# Redesigning an antibody against a RidA family protein

The target is a RidA family protein from Cloacibacillus evryensis.

Target sequence: MAKNGTFHLGGNRMTRKVVNCDKVPPAIGSYSQGVWAGNLLFLTGVCGADAGSGEILGHGDIRVETKAAMETAKAMLASEGLTFDNVVNARIYITSFDDFKKIDEVYRSYFTAPYPARATVETAKLADGAHVEIVFVAYKE

Starting antibody, numbered sequentially along each chain: VH: EVQLVQSGAEVKKPGSSVKVSCKASGYTFLFHAIHWVRQAPGQSLEWIGYIYPAFGVTDYNQKFKNRATLTVDNPTNTAYMELSSLRSEDTAFYYCVNTNYNNDYWGQGTLVTVSS VL: DIQLTQSPSTLSASVGDRVTITCRASESVDDGDYNKITWFQQKPGKAPKLLMYAVSILASGVPSRFSGSGSGTEFTLTISSLQPDDFATYYCQQRYGGRRSFGQGTKVEVK

Backbone model:
């Protein structure tokens, strides 16, 4: 039973619902700042990088670098009406486990128990010379 | 057409403070660090620190850590550098600097003279 | 903080000379992507002018007689044939982790 005689493709409903936070750099490459899938928000990995220069903020002090990354995520969450209380999953990529205690000290200061599910992985290298990158998934009821 | 316009020259007594302003235009102020650099007459360049306006993240040269304070006023696209407990060796041109990937943009400089 | 030492401090040269300035870092400036060495030219009474970045990439409008090289802790600026406009003070700068430090400068002056 066609109401208008046109052929509707399901692909039109598969347009990504994206995050466009004006307090963080726009996504210029082949990625989005975040994408909604139902009630789940998948955020892009956050580093503590200056968007204009590409320079990692706070290099030489991993606590400052981690703070910059967490504040980037905070801004993206806030643009969607969310806080870190909405975060259900975190993947933390680091270049050295010698930094882990300092990274975790900053990271946990943005949460209250119970904490999100989490994995931490040491990698050989991160983009732009970053020492930490964090990928969050949030949920909104 | 990035422009960084700084406040005018200042004469200060030892022990006082100075606050230099830097008004930015021609780019997205929030997403670029502002660095502060000084140069005493006839001397080398000396980095003071930076501030990233969107998050207020700062980093300082250890030499200035306890005397320099970098702030921003985001609605007016203005950065500030305050230096306290001034000494005669703080007499210098103070510059704000915006770095993008392949260019530096320097303010015109602010001469701060510290003398009795 | 990473310390930079330039040599020589002063260099007397004539138009047409090949000039080489060395910058040595107290530790590596390679952030896992590229070496974070920048060169500036400064003339009296003016703010420094960006000459090149990432060791060897010329800033816009900089003549091809300027070149840079090096890796790790040792870097050079070369002017292949010195011109009258090139008499100035030259600074190297490191940008590792968004921090800055400068060499003490090299004054290139008329012989």
């Amino acid at each position: 039973m066609a109401k208008n005689g046109t052929f509707h493709l399901g692909g039109n409903r598969m347009t990504r619902k994206v995050v466009n936070c004006d307090k963080v750099p726009p996504a210029i490459g082949s990625y989005s700042q975040g994408v909604w899938a139902g009630n789940l928000l998948f955020l892009t990995g956050v580093c503590g990088a200056d968007a204009g220069s590409g320079e990692i903020l706070g290099h030489g002090d991993i606590r400052v670098e981690t703070k910059a990354a967490m504040e980037t995520a905070k801004a993206m969450l806030a643009s969607e009406g969310l806080t870190f209380d909405n975060v259900v999953n975190a993947r933390i990529y680091i270049t050295s486990f010698d930094d882990f205690k300092k990274i975790d000290e900053v990271y946990r200061s943005y949460f209250t128990a119970p904490y999100p599910a989490r994995a931490t992985v040491e990698t050989a290298k991160l983009a732009d010379g970053a020492h930490v990158e964090i990928v969050f998934v949030a949920y909104k009821e | 057409e990035v422009q960084l316009v700084q406040s005018g020259a200042e004469v200060k007594k030892p022990g006082s403070s100075v606050k230099v302003s830097c008004k930015a235009s021609g780019y997205t102020f929030l997403f670029h660090a502002i660095h502060w650099v000084r140069q005493a007459p006839g001397q080398s360049l000396e980095w003071i620190g930076y501030i990233y306006p969107a998050f207020g993240v700062t980093d300082y040269n250890q030499k200035f850590k306890n005397r320099a304070t970098l702030t921003v006023d985001n609605p007016t696209n203005t950065a500030y550098m305050e230096l306290s407990s001034l000494r005669s060796e703080d007499t210098a041109f103070y510059y704000c600097v915006n770095t993008n990937y392949n260019n530096d943009y320097w303010g015109q400089g602010t001469l701060v003279t510290v003398s009795s | 903080d990473i310390q930079l030492t330039q040599s020589p401090s002063t260099l007397s040269a004539s138009v047409g000379d090949r000039v080489t300035i060395t910058c040595r870092a107290s530790e590596s400036v390679d952030d896992g992507d590229y070496n974070k060495i920048t060169w500036f030219q400064q003339k009296p009474g003016k703010a420094p002018k960006l000459l090149m970045y990432a060791v060897s990439i010329l800033a816009s409008g900089v003549p091809s007689r300027f070149s840079g090289s090096g890796s790790g802790t040792e870097f050079t600026l070369t002017i292949s044939s010195l011109q009258p406009d090139d008499f100035a003070t030259y600074y190297c700068q490191q940008r590792y982790g968004g921090r800055r430090s400068f060499g003490q400068g090299t004054k290139v002056e008329v012989k």

Every structure and every effect on binding here comes from computation, not from experiment.

## Proline in place of heavy-chain Thr28, tyrosines in place of light-chain Gly32 and Gly97

We begin with swaps in three loops. Thr28 has no steady contact, Gly32 hydrogen-bonds through its backbone to the target's Lys125, and Gly97 grazes Ile56 and His59.

Predicted affinity rises, and this variant becomes our baseline. Pro28 brushes Asp22, while Tyr32 rests against Lys125 and Gly129. Tyr97 covers the target's Ile56, His59, Gly129 and His131 and hydrogen-bonds to the Gly129 backbone. The rings probably fill space that glycine leaves empty, though we cannot credit any one swap.

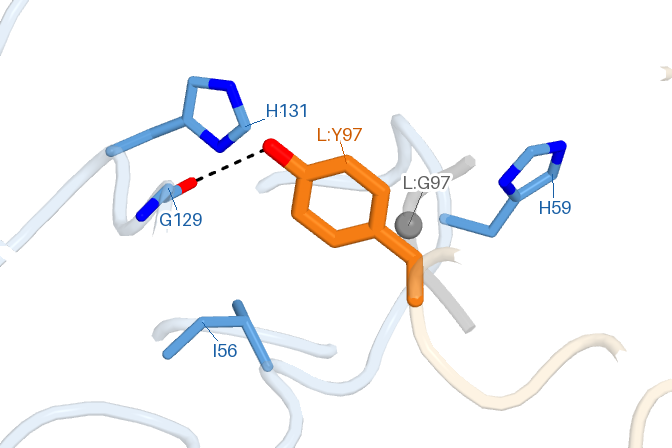
Tyrosine in place of light-chain Gly97, with the old residue gray, the new one orange, and the target's Ile56, His59, Gly129 and His131 blue. Throughout, dashed lines are the polar contacts of just the one model drawn; the text goes by what most predictions agree on, which may be fewer bonds.

## Threonine in place of light-chain Tyr96, lysine in place of light-chain Arg99

Both old side chains, in CDR-L3, lean on the target's His59.

This variant ranks worse. The replacements only skim Glu55, and light-chain Tyr32 loses its contacts. A ring or a flat guanidinium group may suit histidine better.

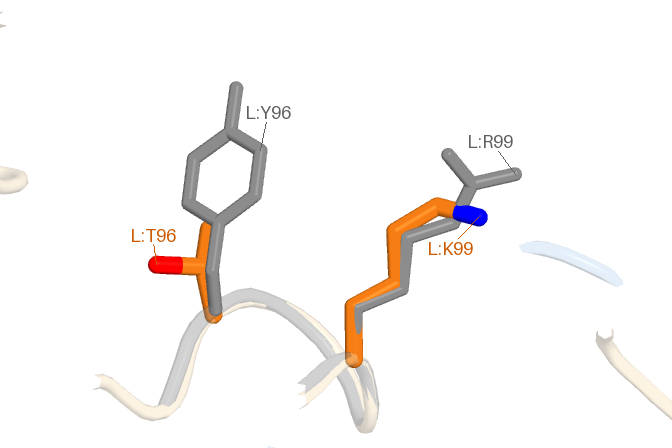
Threonine in place of light-chain Tyr96 and lysine in place of Arg99, with the old binder overlaid on the new pose and no target residue near enough to draw.

## Tyrosine in place of heavy-chain Phe31, isoleucine in place of heavy-chain Ala33

In CDR-H1, Phe31 touches the target's Lys23 and shares a backbone hydrogen bond with Ala51. The backbone of Ala33 bonds to Asp50.

Predicted affinity holds about level, so we keep the baseline. Those contacts survive, and Ile33 adds packing against Asp50 and Leu57. Bonds made by backbone plausibly tolerate a change of side chain.

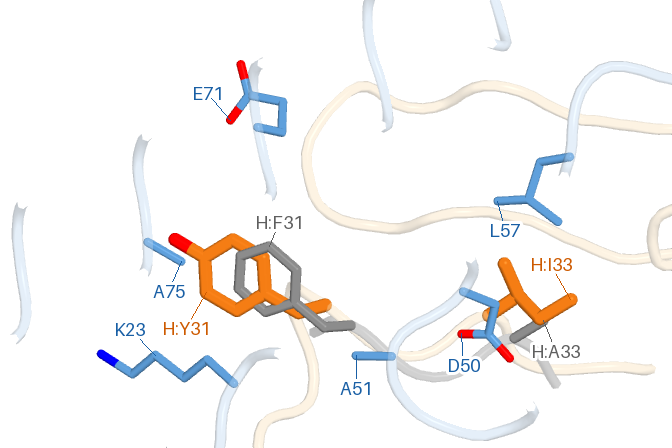
Tyrosine in place of heavy-chain Phe31 and isoleucine in place of Ala33, beside the target's Lys23, Asp50, Ala51 and Leu57.

## Glutamine in place of heavy-chain His32, isoleucine in place of heavy-chain Tyr101

His32 lies against the target's Ala51 and Gly52. Tyr101, in CDR-H3, touches Ile28 and Ser53 and pairs its backbone with Gly52.

The ranking hardly moves, and neither swap stays. Gln32 keeps both contacts, while Ile101 retains only the backbone bond, which may matter more than the ring.

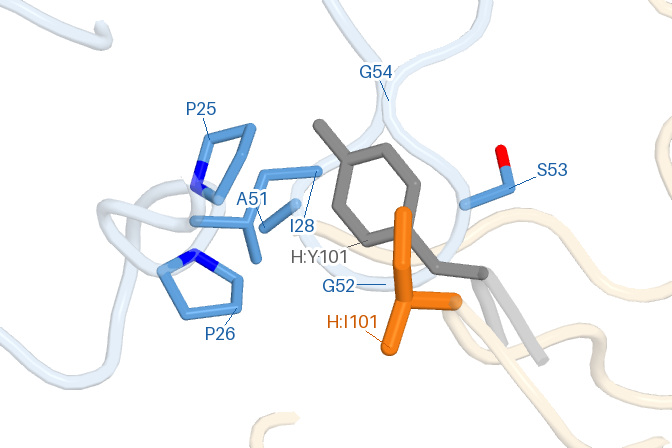
Isoleucine in place of heavy-chain Tyr101, near the target's Ile28, Gly52 and Ser53.

## Lysine in place of heavy-chain Val57, aspartate in place of light-chain Tyr96, leucine in place of light-chain Tyr97

Val57, in CDR-H2, meets the target's Val64. Tyr96 touches His59, and Tyr97 spans the patch from Ile56 to His131.

Together, the swaps are predicted to weaken binding greatly. No reliable pose emerges, so we have no new contacts to read. Losing two rings and putting a charge beside valine are both plausible causes.

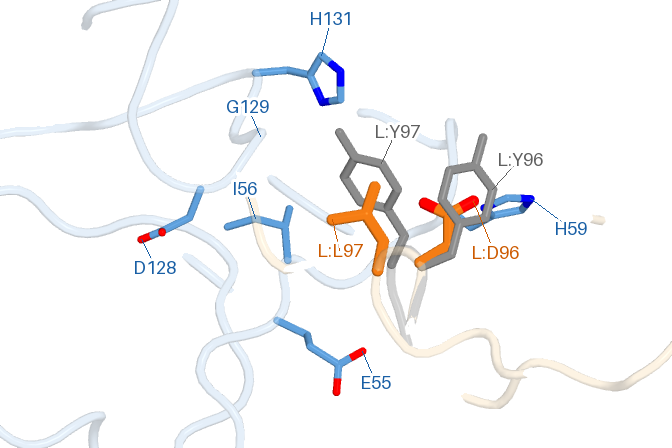
Leucine in place of light-chain Tyr97 and aspartate in place of Tyr96, overlaid on the earlier pose by the target's Ile56, His59, Gly129 and His131.

## Alanine in place of heavy-chain Pro28, aspartate in place of heavy-chain Gly56, glutamine in place of heavy-chain Asn100

These positions are peripheral. Pro28 grazes the target's Asp22, Asn100 grazes Gly52 and Ser53, and Gly56 has no steady partner.

The modelled interaction gets weaker. The contacts are unchanged and do not explain why, although replacing proline and glycine could alter loop shape.

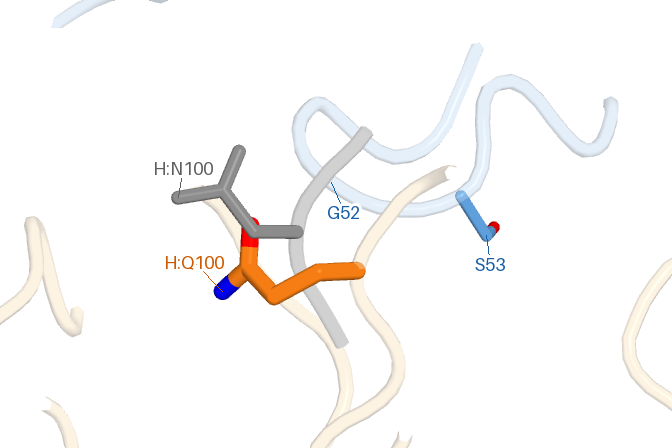
Glutamine in place of heavy-chain Asn100, next to the target's Gly52 and Ser53.

## Isoleucine in place of heavy-chain Phe55, arginine in place of light-chain Lys36

Phe55, in CDR-H2, sits on a target helix at Lys67, Ala68 and Glu71. Lys36, in CDR-L1, makes no lasting contact.

Predicted affinity rises sharply, and we have a new baseline. Ile55 touches the same helix residues, and Arg36 just reaches Asp128. Elsewhere, heavy-chain Phe31 gains contact with Glu71, and light-chain Asp33 forms a salt bridge with Lys125. Perhaps the smaller side chain lets the antibody settle better, but the swaps are not tested separately.

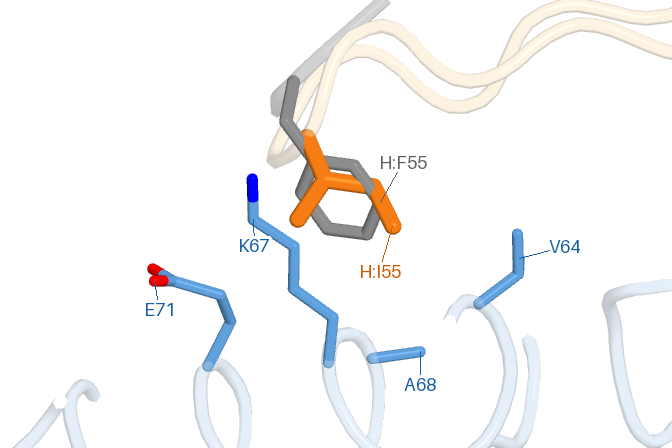
Isoleucine in place of heavy-chain Phe55, against the target's Val64, Lys67, Ala68 and Glu71.

## Tyrosine in place of heavy-chain Ala33, lysine in place of light-chain Tyr34

Ala33 supplies that backbone bond to the target's Asp50, and Tyr34 lies against Asp128.

This variant ranks about the same and is set aside. Tyr33 adds packing on Asp50, Glu55 and Leu57, and Lys34 forms a salt bridge with Asp128. However, heavy-chain His32, Tyr50 and Thr99 each lose a contact, so gains and losses may cancel.

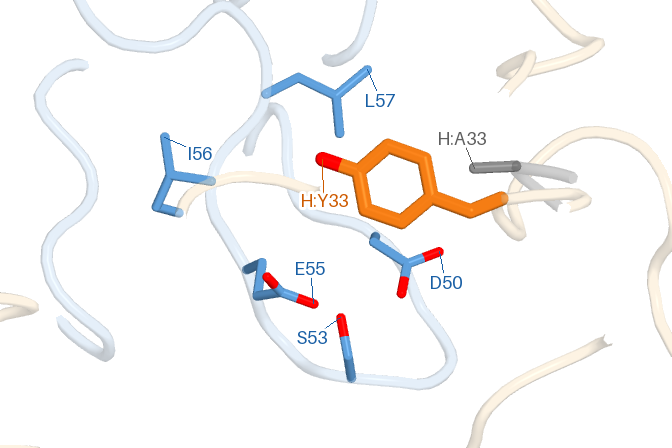
Tyrosine in place of heavy-chain Ala33, beside the target's Asp50, Glu55 and Leu57.

## Glutamines in place of heavy-chain His32 and Asn100, tyrosine in place of light-chain Arg36

His32 touches the target's Ala51 and Gly52, Asn100 touches Gly52, and Arg36 brushes Asp128.

Predicted affinity falls. Gln32 preserves its contacts, Gln100 only skims the loop, and Tyr36 finds no steady partner. Since Gln32 appears earlier without a penalty, the other two swaps are likelier causes.

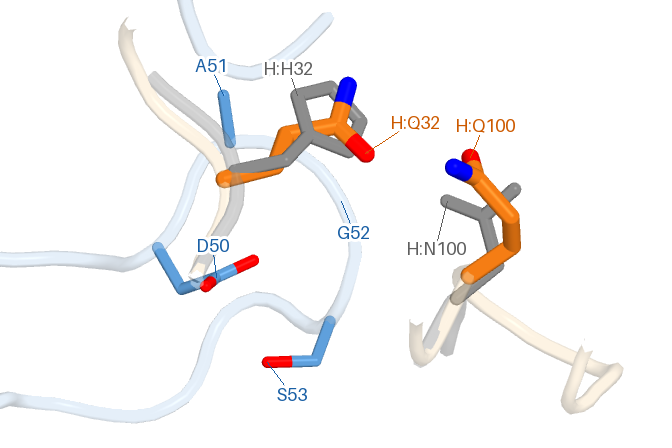
Glutamines in place of heavy-chain His32 and Asn100, along the target's Asp50, Ala51, Gly52 and Ser53.

## Tyrosine in place of heavy-chain Val57, alanine in place of light-chain Gly98

Val57 touches the target's Val64, while Gly98 hydrogen-bonds through its backbone to Glu55.

The pair is predicted to strengthen binding, and we carry both forward. Ala98 keeps the bond. Tyr57 still meets Val64, but also lies against Gly58 and hydrogen-bonds to its backbone. Tyrosine probably suits this spot by offering both a nonpolar face and a polar tip.

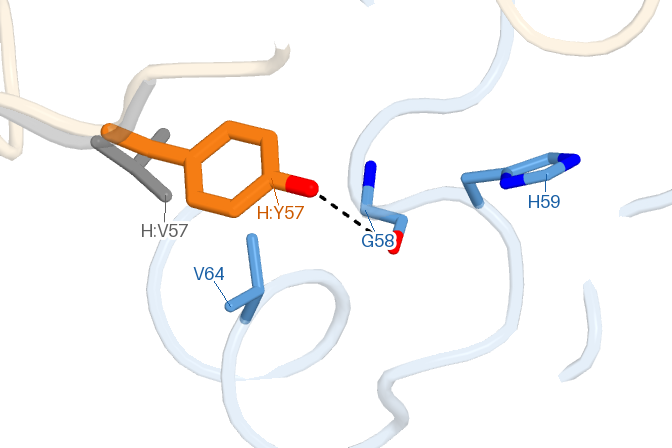
Tyrosine in place of heavy-chain Val57, near the target's Gly58, His59 and Val64.

## Leucine in place of heavy-chain Tyr52, methionines in place of light-chain Arg36 and Arg100

Tyr52 rests on the target's Leu57 and Ala68. In this baseline, Arg36 bonds to the Ser53 backbone and touches Glu55, while Arg100 forms a salt bridge with Glu55.

The modelled interaction weakens. Leu52 keeps only Leu57, and neither methionine holds a contact. Light-chain Arg95 picks up a salt bridge to Glu55, but apparently cannot make up for the losses.

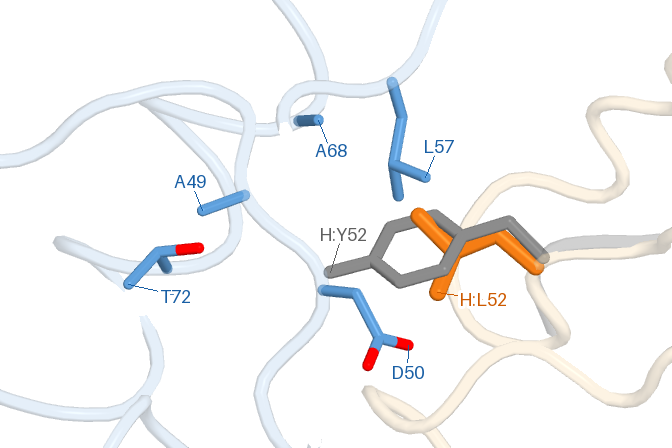
Leucine in place of heavy-chain Tyr52, near the target's Asp50, Leu57 and Ala68.

## Asparagine in place of heavy-chain Thr99, arginine in place of heavy-chain Asn100, glycine in place of light-chain Ala98

Thr99 touches the target's Ser53, Asn100 grazes Gly52 and Ser53, and Ala98 bonds to Glu55.

Predicted affinity is essentially unchanged, and the baseline stands. Asn99 makes only glancing contacts, Arg100 lies against Gly52, and Gly98 keeps the backbone bond. Light-chain Arg99 gains a hydrogen bond to His59 while Arg36 loses its contacts, possibly an even trade.

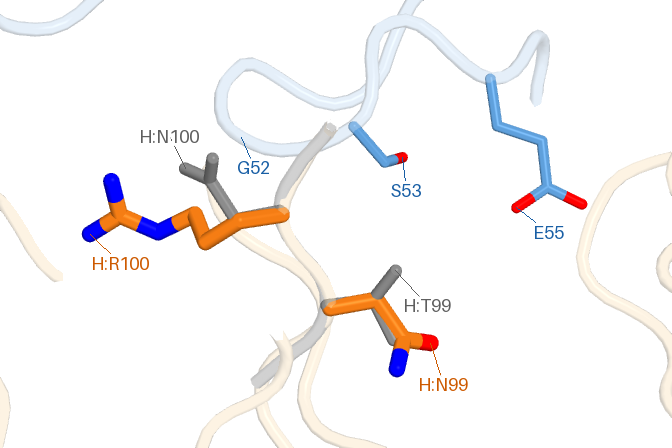
Asparagine in place of heavy-chain Thr99 and arginine in place of Asn100, by the target's Gly52, Ser53 and Glu55.

## Isoleucine in place of heavy-chain Tyr101, glycine in place of light-chain Ala98

Tyr101 now lies along the target's Gly52, Ser53 and Gly54, hydrogen-bonding to both glycines. Ala98 bonds to Glu55.

The variant ranks level with the baseline, which we keep. Ile101 holds the Gly52 bond and touches Ser53, and Gly98 still bonds to Glu55. With glycine twice tolerated here, heavy-chain Tyr57 looks the likelier source of the earlier gain.

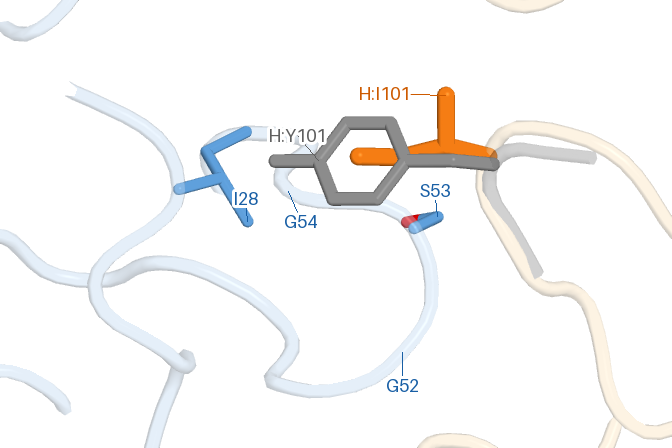
Isoleucine in place of heavy-chain Tyr101, alongside the target's Gly52, Ser53 and Gly54.

## Glutamate in place of heavy-chain Phe31, phenylalanine in place of heavy-chain Tyr50, glycine in place of light-chain Arg95

Phe31 touches the target's Lys23, Glu71 and Ala75 and bonds to Ala51. Tyr50 meets Leu57, and Arg95 brushes Glu55.

These swaps are predicted to weaken binding. Phe50 and Gly95 keep their predecessors' contacts, but Glu31 loses Glu71 and Ala75. An acid probably fits poorly near Glu71, though it may not be the only cause.

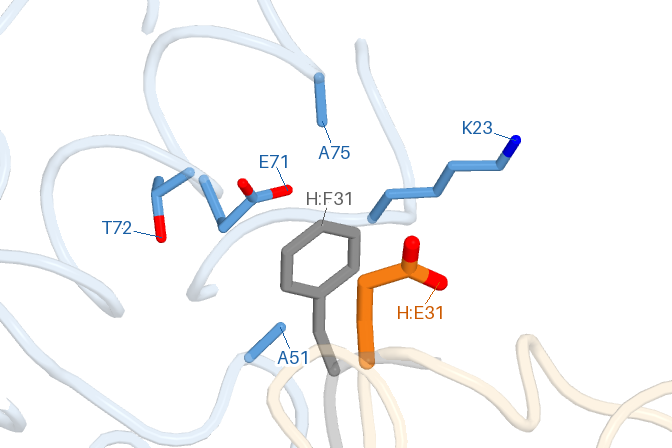
Glutamate in place of heavy-chain Phe31, near the target's Lys23, Ala51, Glu71 and Ala75.

## Phenylalanine in place of heavy-chain Tyr52, glycine in place of heavy-chain Asp59

In CDR-H2, Tyr52 touches the target's Leu57 and Ala68, and Asp59 grazes His59.

Predicted affinity stays about the same, so neither swap is kept. Phe52 holds Leu57 and trades Ala68 for Asp50, while Gly59 has no steady contact. The tyrosine hydroxyl seems dispensable here.

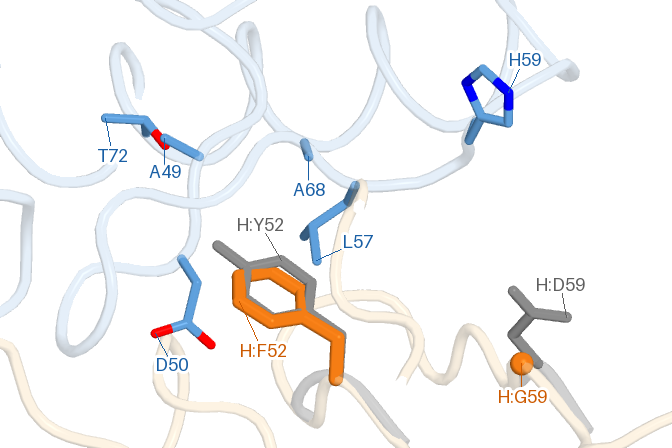
Phenylalanine in place of heavy-chain Tyr52 and glycine in place of Asp59, by the target's Asp50, Leu57, His59 and Ala68.

## What this target wants from a binder

Our best design ranks far better than the start, and its interface is modelled with confidence. It carries heavy-chain Pro28, Ile55 and Tyr57, with light-chain Tyr32, Arg36, Tyr97 and Ala98.

Its sequence: VH: EVQLVQSGAEVKKPGSSVKVSCKASGYPFLFHAIHWVRQAPGQSLEWIGYIYPAIGYTDYNQKFKNRATLTVDNPTNTAYMELSSLRSEDTAFYYCVNTNYNNDYWGQGTLVTVSS VL: DIQLTQSPSTLSASVGDRVTITCRASESVDDYDYNRITWFQQKPGKAPKLLMYAVSILASGVPSRFSGSGSGTEFTLTISSLQPDDFATYYCQQRYYARRSFGQGTKVEVK

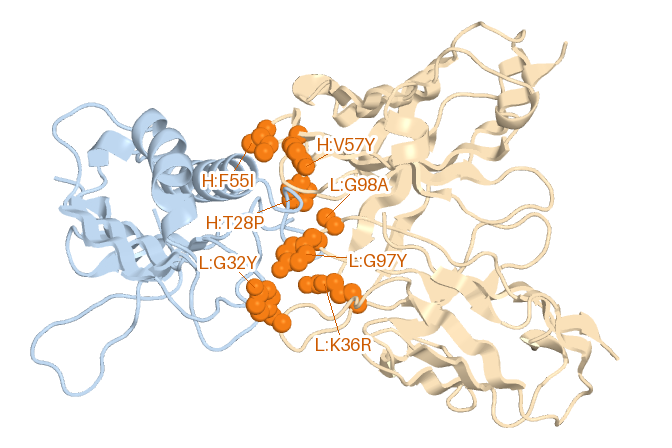
The whole final complex, with the target pale blue, the binder pale orange, and side chains that differ from the start as orange spheres.

Because the swaps come in groups, each preference is an inference. On the heavy chain, the predictions favor an aromatic ring at 31, isoleucine at 55 against the target's helix, and tyrosine at 57 reaching Gly58 and Val64. Rings at 50 and 52 cover Leu57. Positions 33 and 101 grip the target's Asp50 and Gly52 through their backbones and accept other side chains.

On the light chain, the predictions favor tyrosines at 32 and 97 around the target's Gly129, aspartate at 33 opposite Lys125, and arginines at 36 and 100 near Glu55.

They argue against neutralizing those arginines, stripping the rings from light-chain 96 and 97, or placing an acid at heavy-chain 31. Extra bulk at heavy-chain 33 adds contacts but brings no predicted gain.